Substitutions in a minibinder against Csm2

The target was the CRISPR system Cms protein Csm2 from Chloroflexota.

Target sequence: MAKPGTSPTGASKGSPPAAGANPSQERQAIFQIIQNGDYATLVERAEQLGRELAAQRLTTSQIRNVFGEVKRLQMRFDANRLRMLKPKLAYMGARAGTGGQKLREVLTSAVDAVFSGNPTEQETLQRFQRMVDFFEAILAYHKAFGGRDR

Starting binder sequence: DEPLTPEQRERVHRYFRLLGKILKKEEGATPEEILEVIRERLKNYPARRKAYEEIAEEVFKELKAEQ

Predicted starting complex, target first:
Amino acid sequence: MAKPGTSPTGASKGSPPAAGANPSQERQAIFQIIQNGDYATLVERAEQLGRELAAQRLTTSQIRNVFGEVKRLQMRFDANRLRMLKPKLAYMGARAGTGGQKLREVLTSAVDAVFSGNPTEQETLQRFQRMVDFFEAILAYHKAFGGRDR
Amino acid sequence: DEPLTPEQRERVHRYFRLLGKILKKEEGATPEEILEVIRERLKNYPARRKAYEEIAEEVFKELKAEQ
């Protein structure tokens, strides 16, 4: 029996919009990957996205340009710098056509997942590390599906 | 901390094979480095961690035998 209104977590599939997330299947999957360490979902979605990006001719260089900012944060994590990735992605606009726009949407959802729910600094770092794992998997699958360097 | 379905295990197995092939051809982490990341990322989820470690070890044995 779903608990109405007083404990919406875990027991109900209702829509708690207070987190500001706009649920879609892809966005919900990204949240599961990053917040809950769902590596099976990580692999599934990275494969799907890597195939899509390769088919849309997004190059490894274009993915790596975005990934380089994430890798720099991996070397020296800074939550404020990670927060700034979202407006940077919005400012960049659509790059490299449909594939570039899809990658930007995925990255925006991932950053949202990292910071949603006012995580502690330790939780933020754990979520960021899963975000890195996700993007590394996307790149691996992009190469596997014939993604071009240029 | 849920067990993996057979479909999920197969997907993870294929992914680890992909990583192993890329690591041998181009660059990247050794099998031990991959296992270290799994252990750290999932230290609070021991059943999941063990499942992924088992899959990774199976894959690295398979790839070594295929050389």
């Amino acid at each position: 029996m779903a608990k109405p209104g007083t404990s919406p977590t875990g027991a109900s599939k209702g829509s708690p919009p207070a987190a500001g997330a706009n649920p879609s299947q892809e966005r919900q999957a990204i949240f599961q990957i990053i917040q809950n360490g769902d590596y099976a979902t990580l692999v599934e979605r990275a494969e799907q996205l890597g195939r899509e990006l390769a088919a849309q001719r997004l190059t490894t260089s274009q993915i790596r340009n975005v990934f380089g900012e994430v890798k720099r944060l991996q070397m020296r994590f800074d939550a404020n710098r990670l927060r700034m990735l979202k407006p940077k992605l919005a400012y960049m606009g659509a790059r490299a056509g449909t594939g570039g726009q899809k990658l930007r949407e995925v990255l925006t959802s991932a950053v949202d997942a990292v910071f949603s729910g006012n995580p502690t600094e330790q939780e933020t770092l754990q979520r960021f590390q899963r975000m890195v794992d996700f993007f590394e998997a996307i790149l691996a699958y992009h190469k596997a599906f014939g993604g071009r360097d240029r | 901390d849920e067990p993996l379905t057979p479909e999920q295990r197969e997907r993870v197995h294929r992914y680890f094979r992909l990583l192993g092939k890329i690591l041998k051809k181009e660059e990247g982490a050794t099998p031990e480095e991959i296992l270290e990341v799994i252990r750290e990322r999932l230290k609070n989820y021991p059943a999941r961690r063990k499942a992924y470690e088992e899959i990774a070890e199976e894959v690295f044995k398979e790839l070594k035998a295929e050389q």

All structures and binding outcomes described here were predicted by computation, and none was measured.

With Arg41Lys in its second helix, the first mutant was predicted to rank below the starting design. Lysine kept the positive charge but offered less reach and fewer hydrogen-bond donors. Neither binder could be placed reliably on the target, so no contact explained the decline.

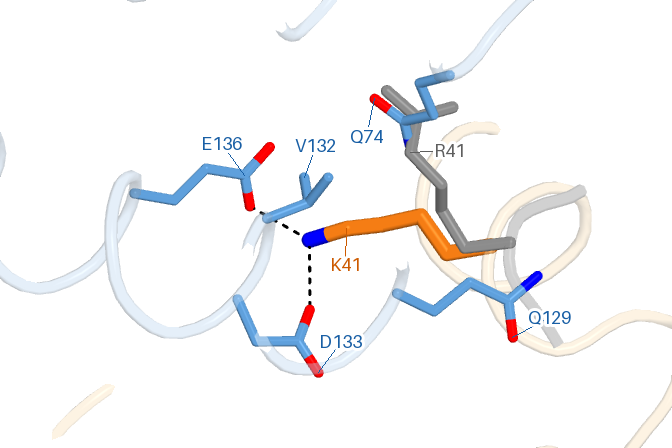
Arg41Lys near target Gln129, Asp133 and Glu136, with the old binder laid onto the new pose (old side chain gray, new orange, target residues blue). In every panel, a dashed line is a polar contact in that particular model; a bond that most other predictions lack is treated as absent in the text.

When the starting design instead took on Tyr15His in its first helix, its predicted engagement was impaired. Histidine offered a smaller, more polar ring, but the binding geometry again remained too uncertain to show why this mattered.

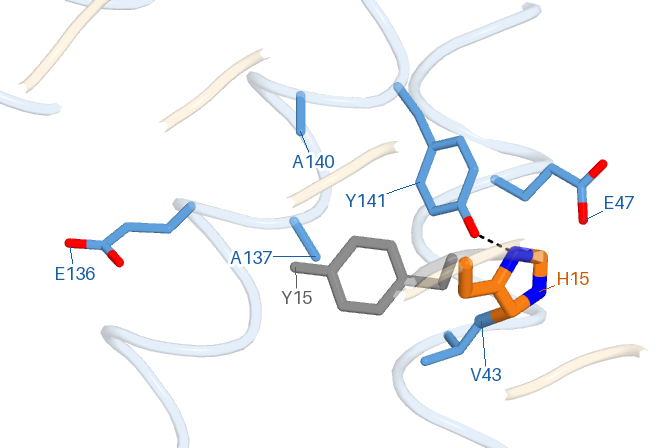
Tyr15His beside target Val43, Ala137, Ala140 and Tyr141.

Modelling indicated that Glu40Met and Tyr52Leu together strengthened the interface. The binder now had a defined position, with Leu52 of its third helix against target Tyr39, while Met40 in the second helix made no consistent contact. This suggested a useful hydrophobic fit for leucine, although neither substitution was tested alone. The mutant became the parent, the best design so far and the basis for further changes.

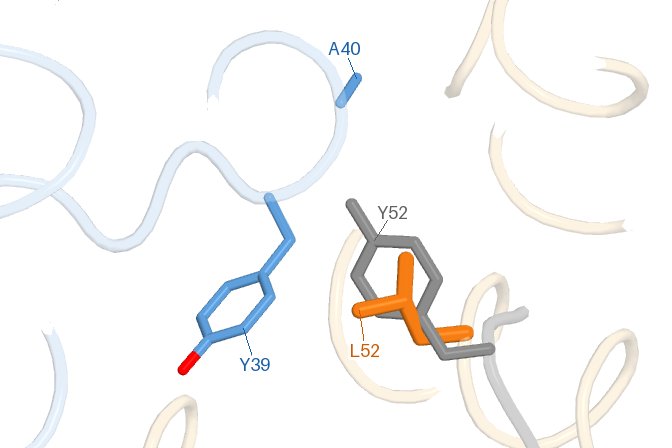
Tyr52Leu beside target Tyr39 and Ala40.

Carrying Arg41Lys and Leu52His, the binder was predicted to bind far worse than the parent. Binder Arg41 had formed a salt bridge with target Asp133 and lain against Tyr39 and Gln129, and binder Leu52 had also met that tyrosine. The mutant had no dependable placement, and either change could have been responsible.

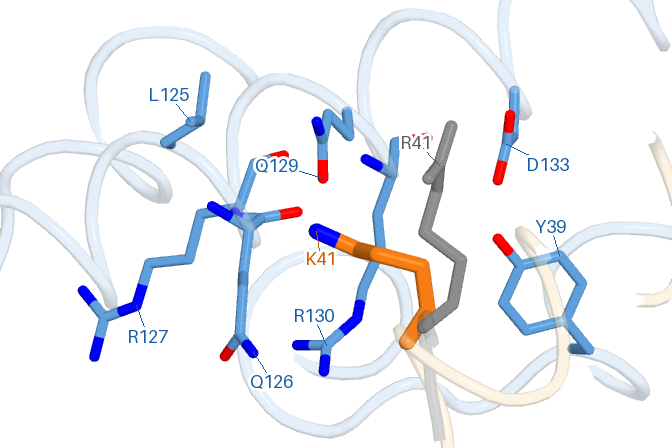
Arg41Lys laid onto the parent's pose, near target Tyr39, Gln129, Arg130 and Asp133.

Following Leu42Tyr in the second helix, the binder was expected to bind more tightly. Both side chains touched target Gly37 and Tyr39, so the benefit may have been indirect: binder Val12 and Phe16 now also met Tyr39, and binder Tyr45 hydrogen-bonded to the backbone of target Asn36. Tyr42 was carried forward.

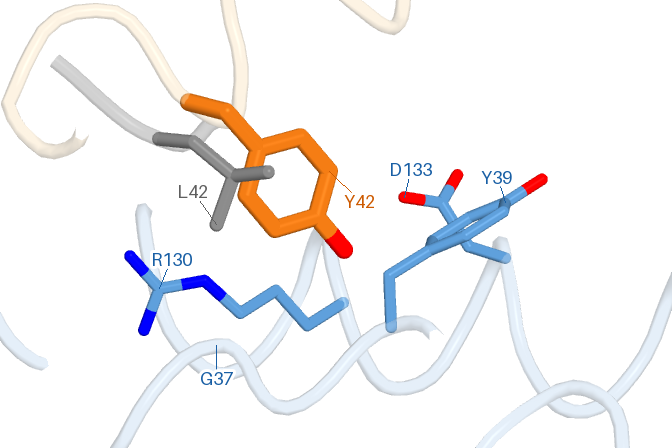
Leu42Tyr beside target Gly37, Tyr39, Arg130 and Asp133.

Introduced into the first helix, Arg11Gly and Phe16Val severely compromised predicted affinity and left the binder's position unresolved. Binder Arg11 had rested on target Val43 and Glu44, and binder Phe16 on target Tyr39. Both substitutions removed packing surface, and glycine may also have loosened the helix.

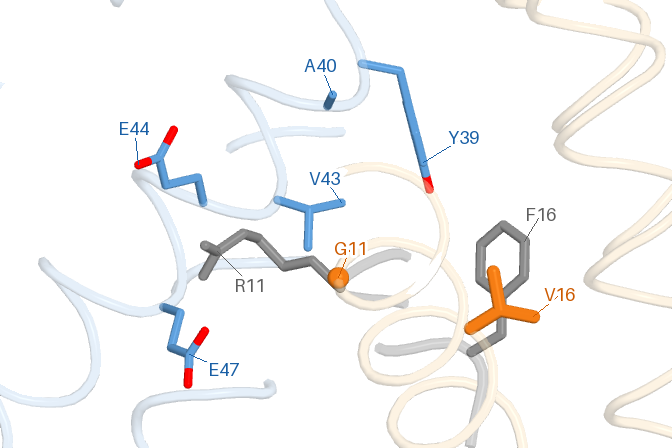
Arg11Gly and Phe16Val laid onto the parent's pose, near target Tyr39, Val43 and Glu44.

With Arg48Gln, in the loop before the third helix, the binder ranked far above the parent in predicted binding. Arginine had hydrogen-bonded to the target backbone at Asn36 and Gly37, whereas glutamine bonded at Gly37 and Tyr39. The shorter, neutral amide perhaps seated the binder better, since its Arg41 and Tyr42 gained contacts with target Arg130, and its Glu27 with target Lys143. This mutant became the parent.

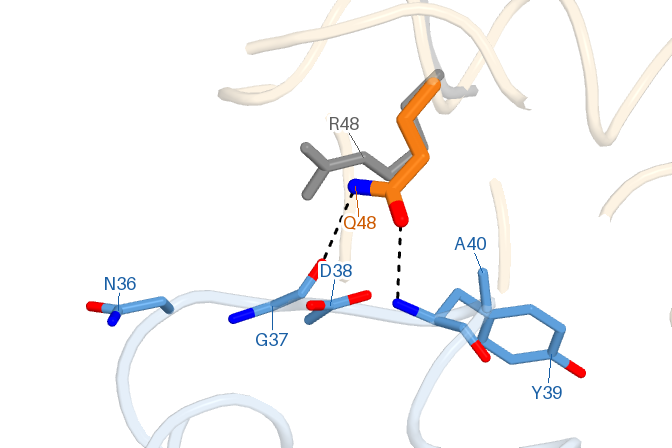
Arg48Gln beside target Asn36, Gly37 and Tyr39.

When the binder took on Arg11His and Phe16Met, its modelled engagement was greatly impaired. His11 only grazed target Val43 and Glu44, and Met16 target Tyr39, where their predecessors had packed. New contacts from binder Arg14 to target Glu47 and binder Tyr15 to target Tyr39 apparently could not compensate.

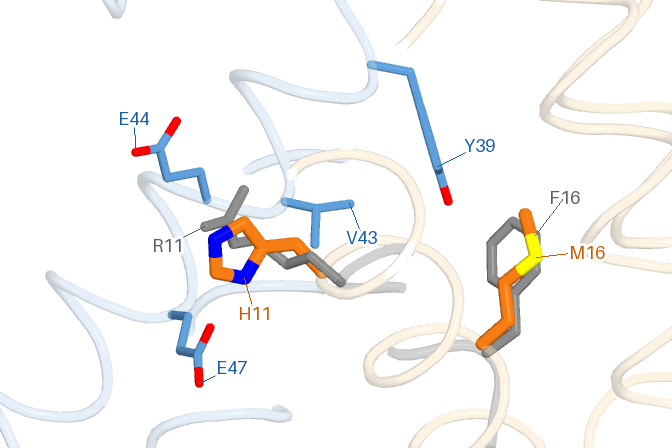
Arg11His and Phe16Met beside target Tyr39, Val43, Glu44 and Glu47.

In the model, Arg41Glu alone sharply weakened the interface, and no reliable arrangement emerged. The arginine had paired with target Asp133 and hydrogen-bonded to the backbone of target Gln129. Reversing its charge probably replaced attraction to the aspartate with repulsion.

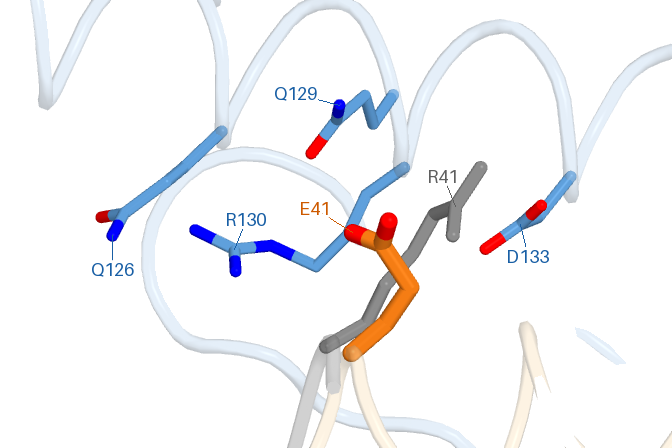
Arg41Glu laid onto the parent's pose, near target Gln129, Arg130 and Asp133.

The mutant carrying Leu19Tyr and Gln48Arg was predicted to bind worse than the parent. In the first helix, Leu19 had brushed target Ala140, but Tyr19 found no lasting partner. Arg48 returned to the target backbone at Asn36 and Gly37, giving up the bond to Tyr39. This agreed with the earlier preference for glutamine, though Tyr19 may have contributed.

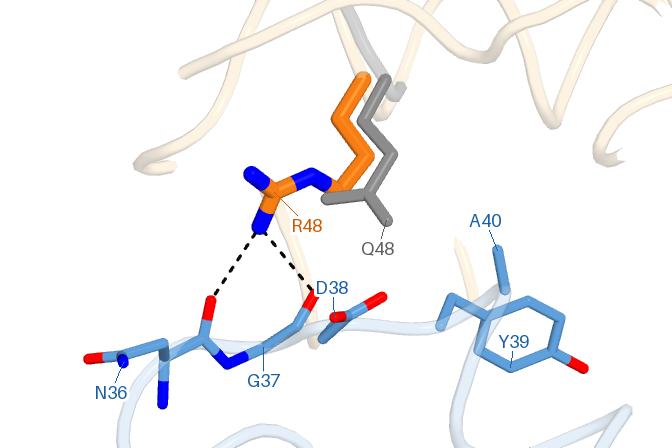
Gln48Arg beside target Asn36, Gly37 and Tyr39.

Following Glu27Tyr in the first helix and Val37Asn in the second, the binder was expected to bind about as tightly as the parent, which was retained. Position 27 traded salt bridges with target Arg64 and Lys143 for a glancing contact with Leu139, and position 37 lost a marginal one with target Asp133. A new salt bridge from binder Glu26 to target Lys143 may have offset these losses.

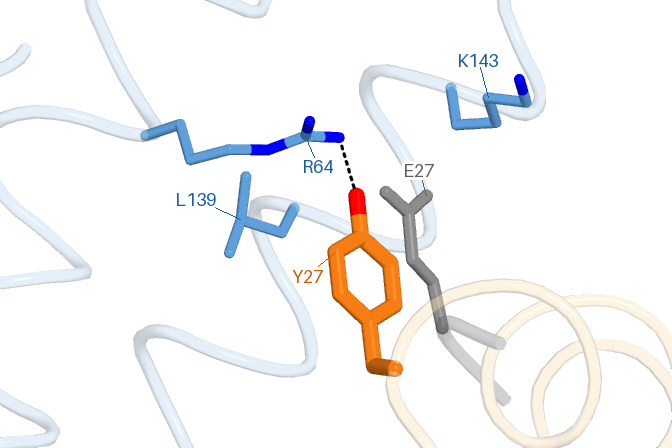
Glu27Tyr beside target Arg64, Leu139 and Lys143.

Introduced together, Arg11Ser and Leu52His gave a much lower predicted affinity and no well-defined complex. Serine was probably too short to cover target Val43 and Glu44 as arginine had, and histidine was a more polar partner for target Tyr39 than leucine. Their effects could not be separated.

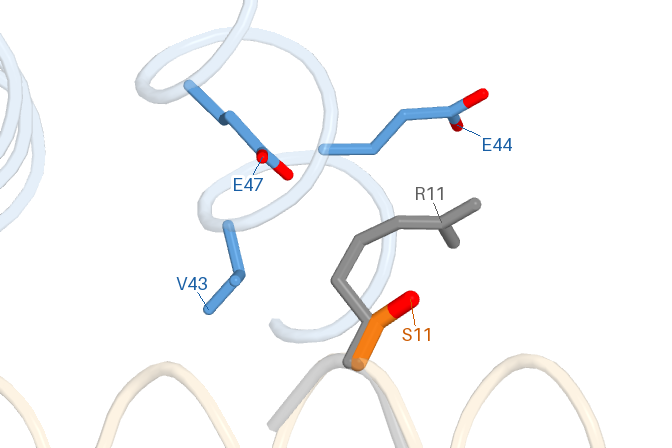
Arg11Ser laid onto the parent's pose, near target Val43, Glu44 and Glu47.

With Tyr42Phe, the binder was predicted to rank alongside the parent, and the change was not kept. The ring still met target Tyr39 but no longer Gly37 or Arg130, suggesting that the hydroxyl added little. Binder Glu27 also lost its salt bridges without evident cost.

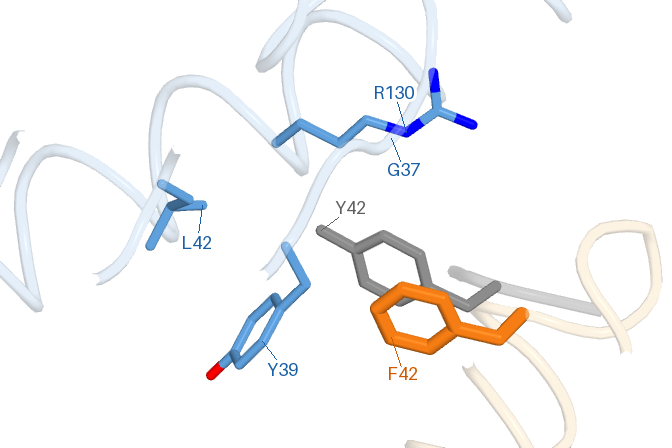
Tyr42Phe beside target Gly37, Tyr39 and Arg130.

When the binder's loop took on Tyr45His, predicted engagement was impaired. Tyrosine had lain against target Asn36 and Gly37, whereas histidine touched only Asn36 and hydrogen-bonded to its backbone. That bond seemingly did not make up for the smaller ring.

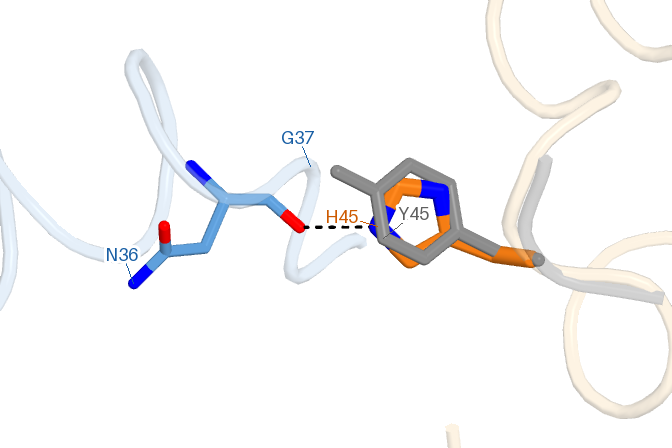
Tyr45His near target Asn36 and Gly37, with the old binder laid onto the new pose.

Modelling indicated that Tyr42Leu strengthened the interface, and this reversion was adopted. Leucine only skimmed target Tyr39 and gave up Gly37 and Arg130. However, binder Tyr15 now reached Tyr39, and binder Glu26 and Arg41 formed salt bridges with target Lys143 and Glu136, respectively. Tyrosine had been favored while the binder carried Arg48, so the preference at position 42 apparently depended on the loop residue.

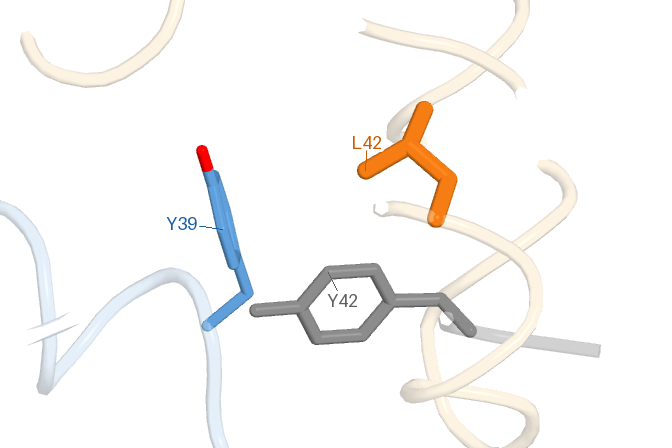
Tyr42Leu near target Tyr39, with the old binder laid onto the new pose.

Carrying Glu26Phe and Gln48Leu, the binder was predicted to bind far worse than this parent and could not be positioned with confidence. First-helix Glu26 had paired with target Lys143, while binder Gln48 had hydrogen-bonded to target Asp38 and the backbone of Tyr39 and Ala40. Neither hydrophobic side chain could supply such bonds, which plausibly explained their joint cost.

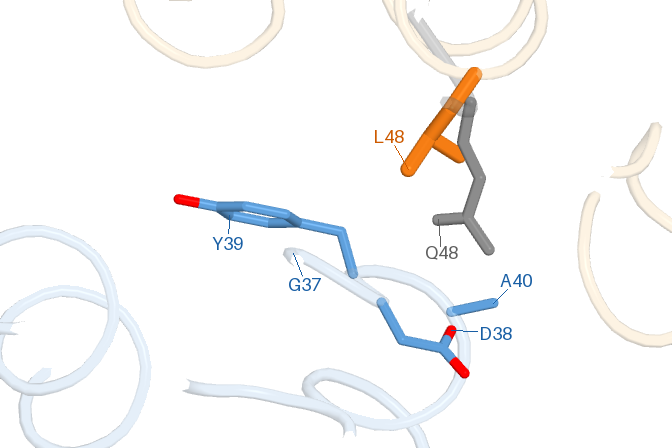
Gln48Leu beside target Asp38, Tyr39 and Ala40.

The best design overall was the one produced by the Tyr42Leu reversion. It differed from the start by Glu40Met, Arg48Gln and Tyr52Leu, and was predicted to bind far better, with a confidently modelled interface.

Final binder sequence: DEPLTPEQRERVHRYFRLLGKILKKEEGATPEEILEVIRMRLKNYPAQRKALEEIAEEVFKELKAEQ

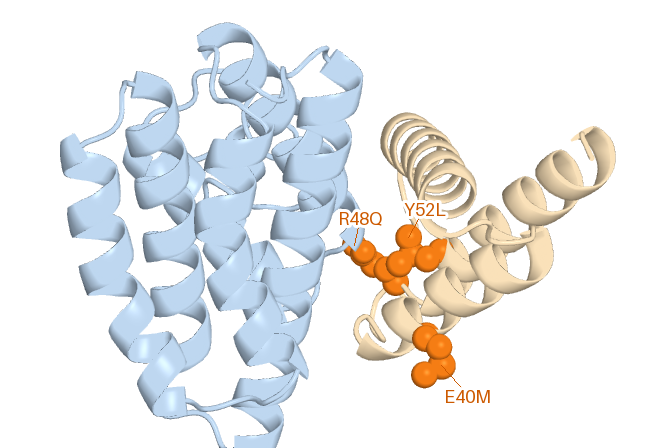
The final complex, with the target pale blue, the binder pale orange and side chains differing from the start as orange spheres.

The predictions favored a binder that surrounded target Tyr39 with aromatic and aliphatic side chains, here Tyr15, Phe16, Tyr45 and Leu52. Binder Val12, Leu18 and Ile22, never varied, extended this packing over target Val43, Ala140, Tyr141 and Ala144. Single substitutions most clearly supported glutamine at binder position 48, bonding to the target backbone around Tyr39, arginine at 41, facing target Asp133 and Glu136, and tyrosine over histidine at 15 and 45. Complementary charges completed the modelled interface, with binder Arg11, Arg14 and Glu26 meeting target Glu44, Glu47 and Lys143, respectively.

Binder positions 27 and 37 appeared tolerant, and the best residue at 42 depended on context. The predictions disfavored lysine and especially glutamate at 41. On the less certain evidence of paired substitutions, they also argued against smaller side chains at 11 and 16, histidine at 52, and hydrophobic replacements for the polar residues at 26 and 48.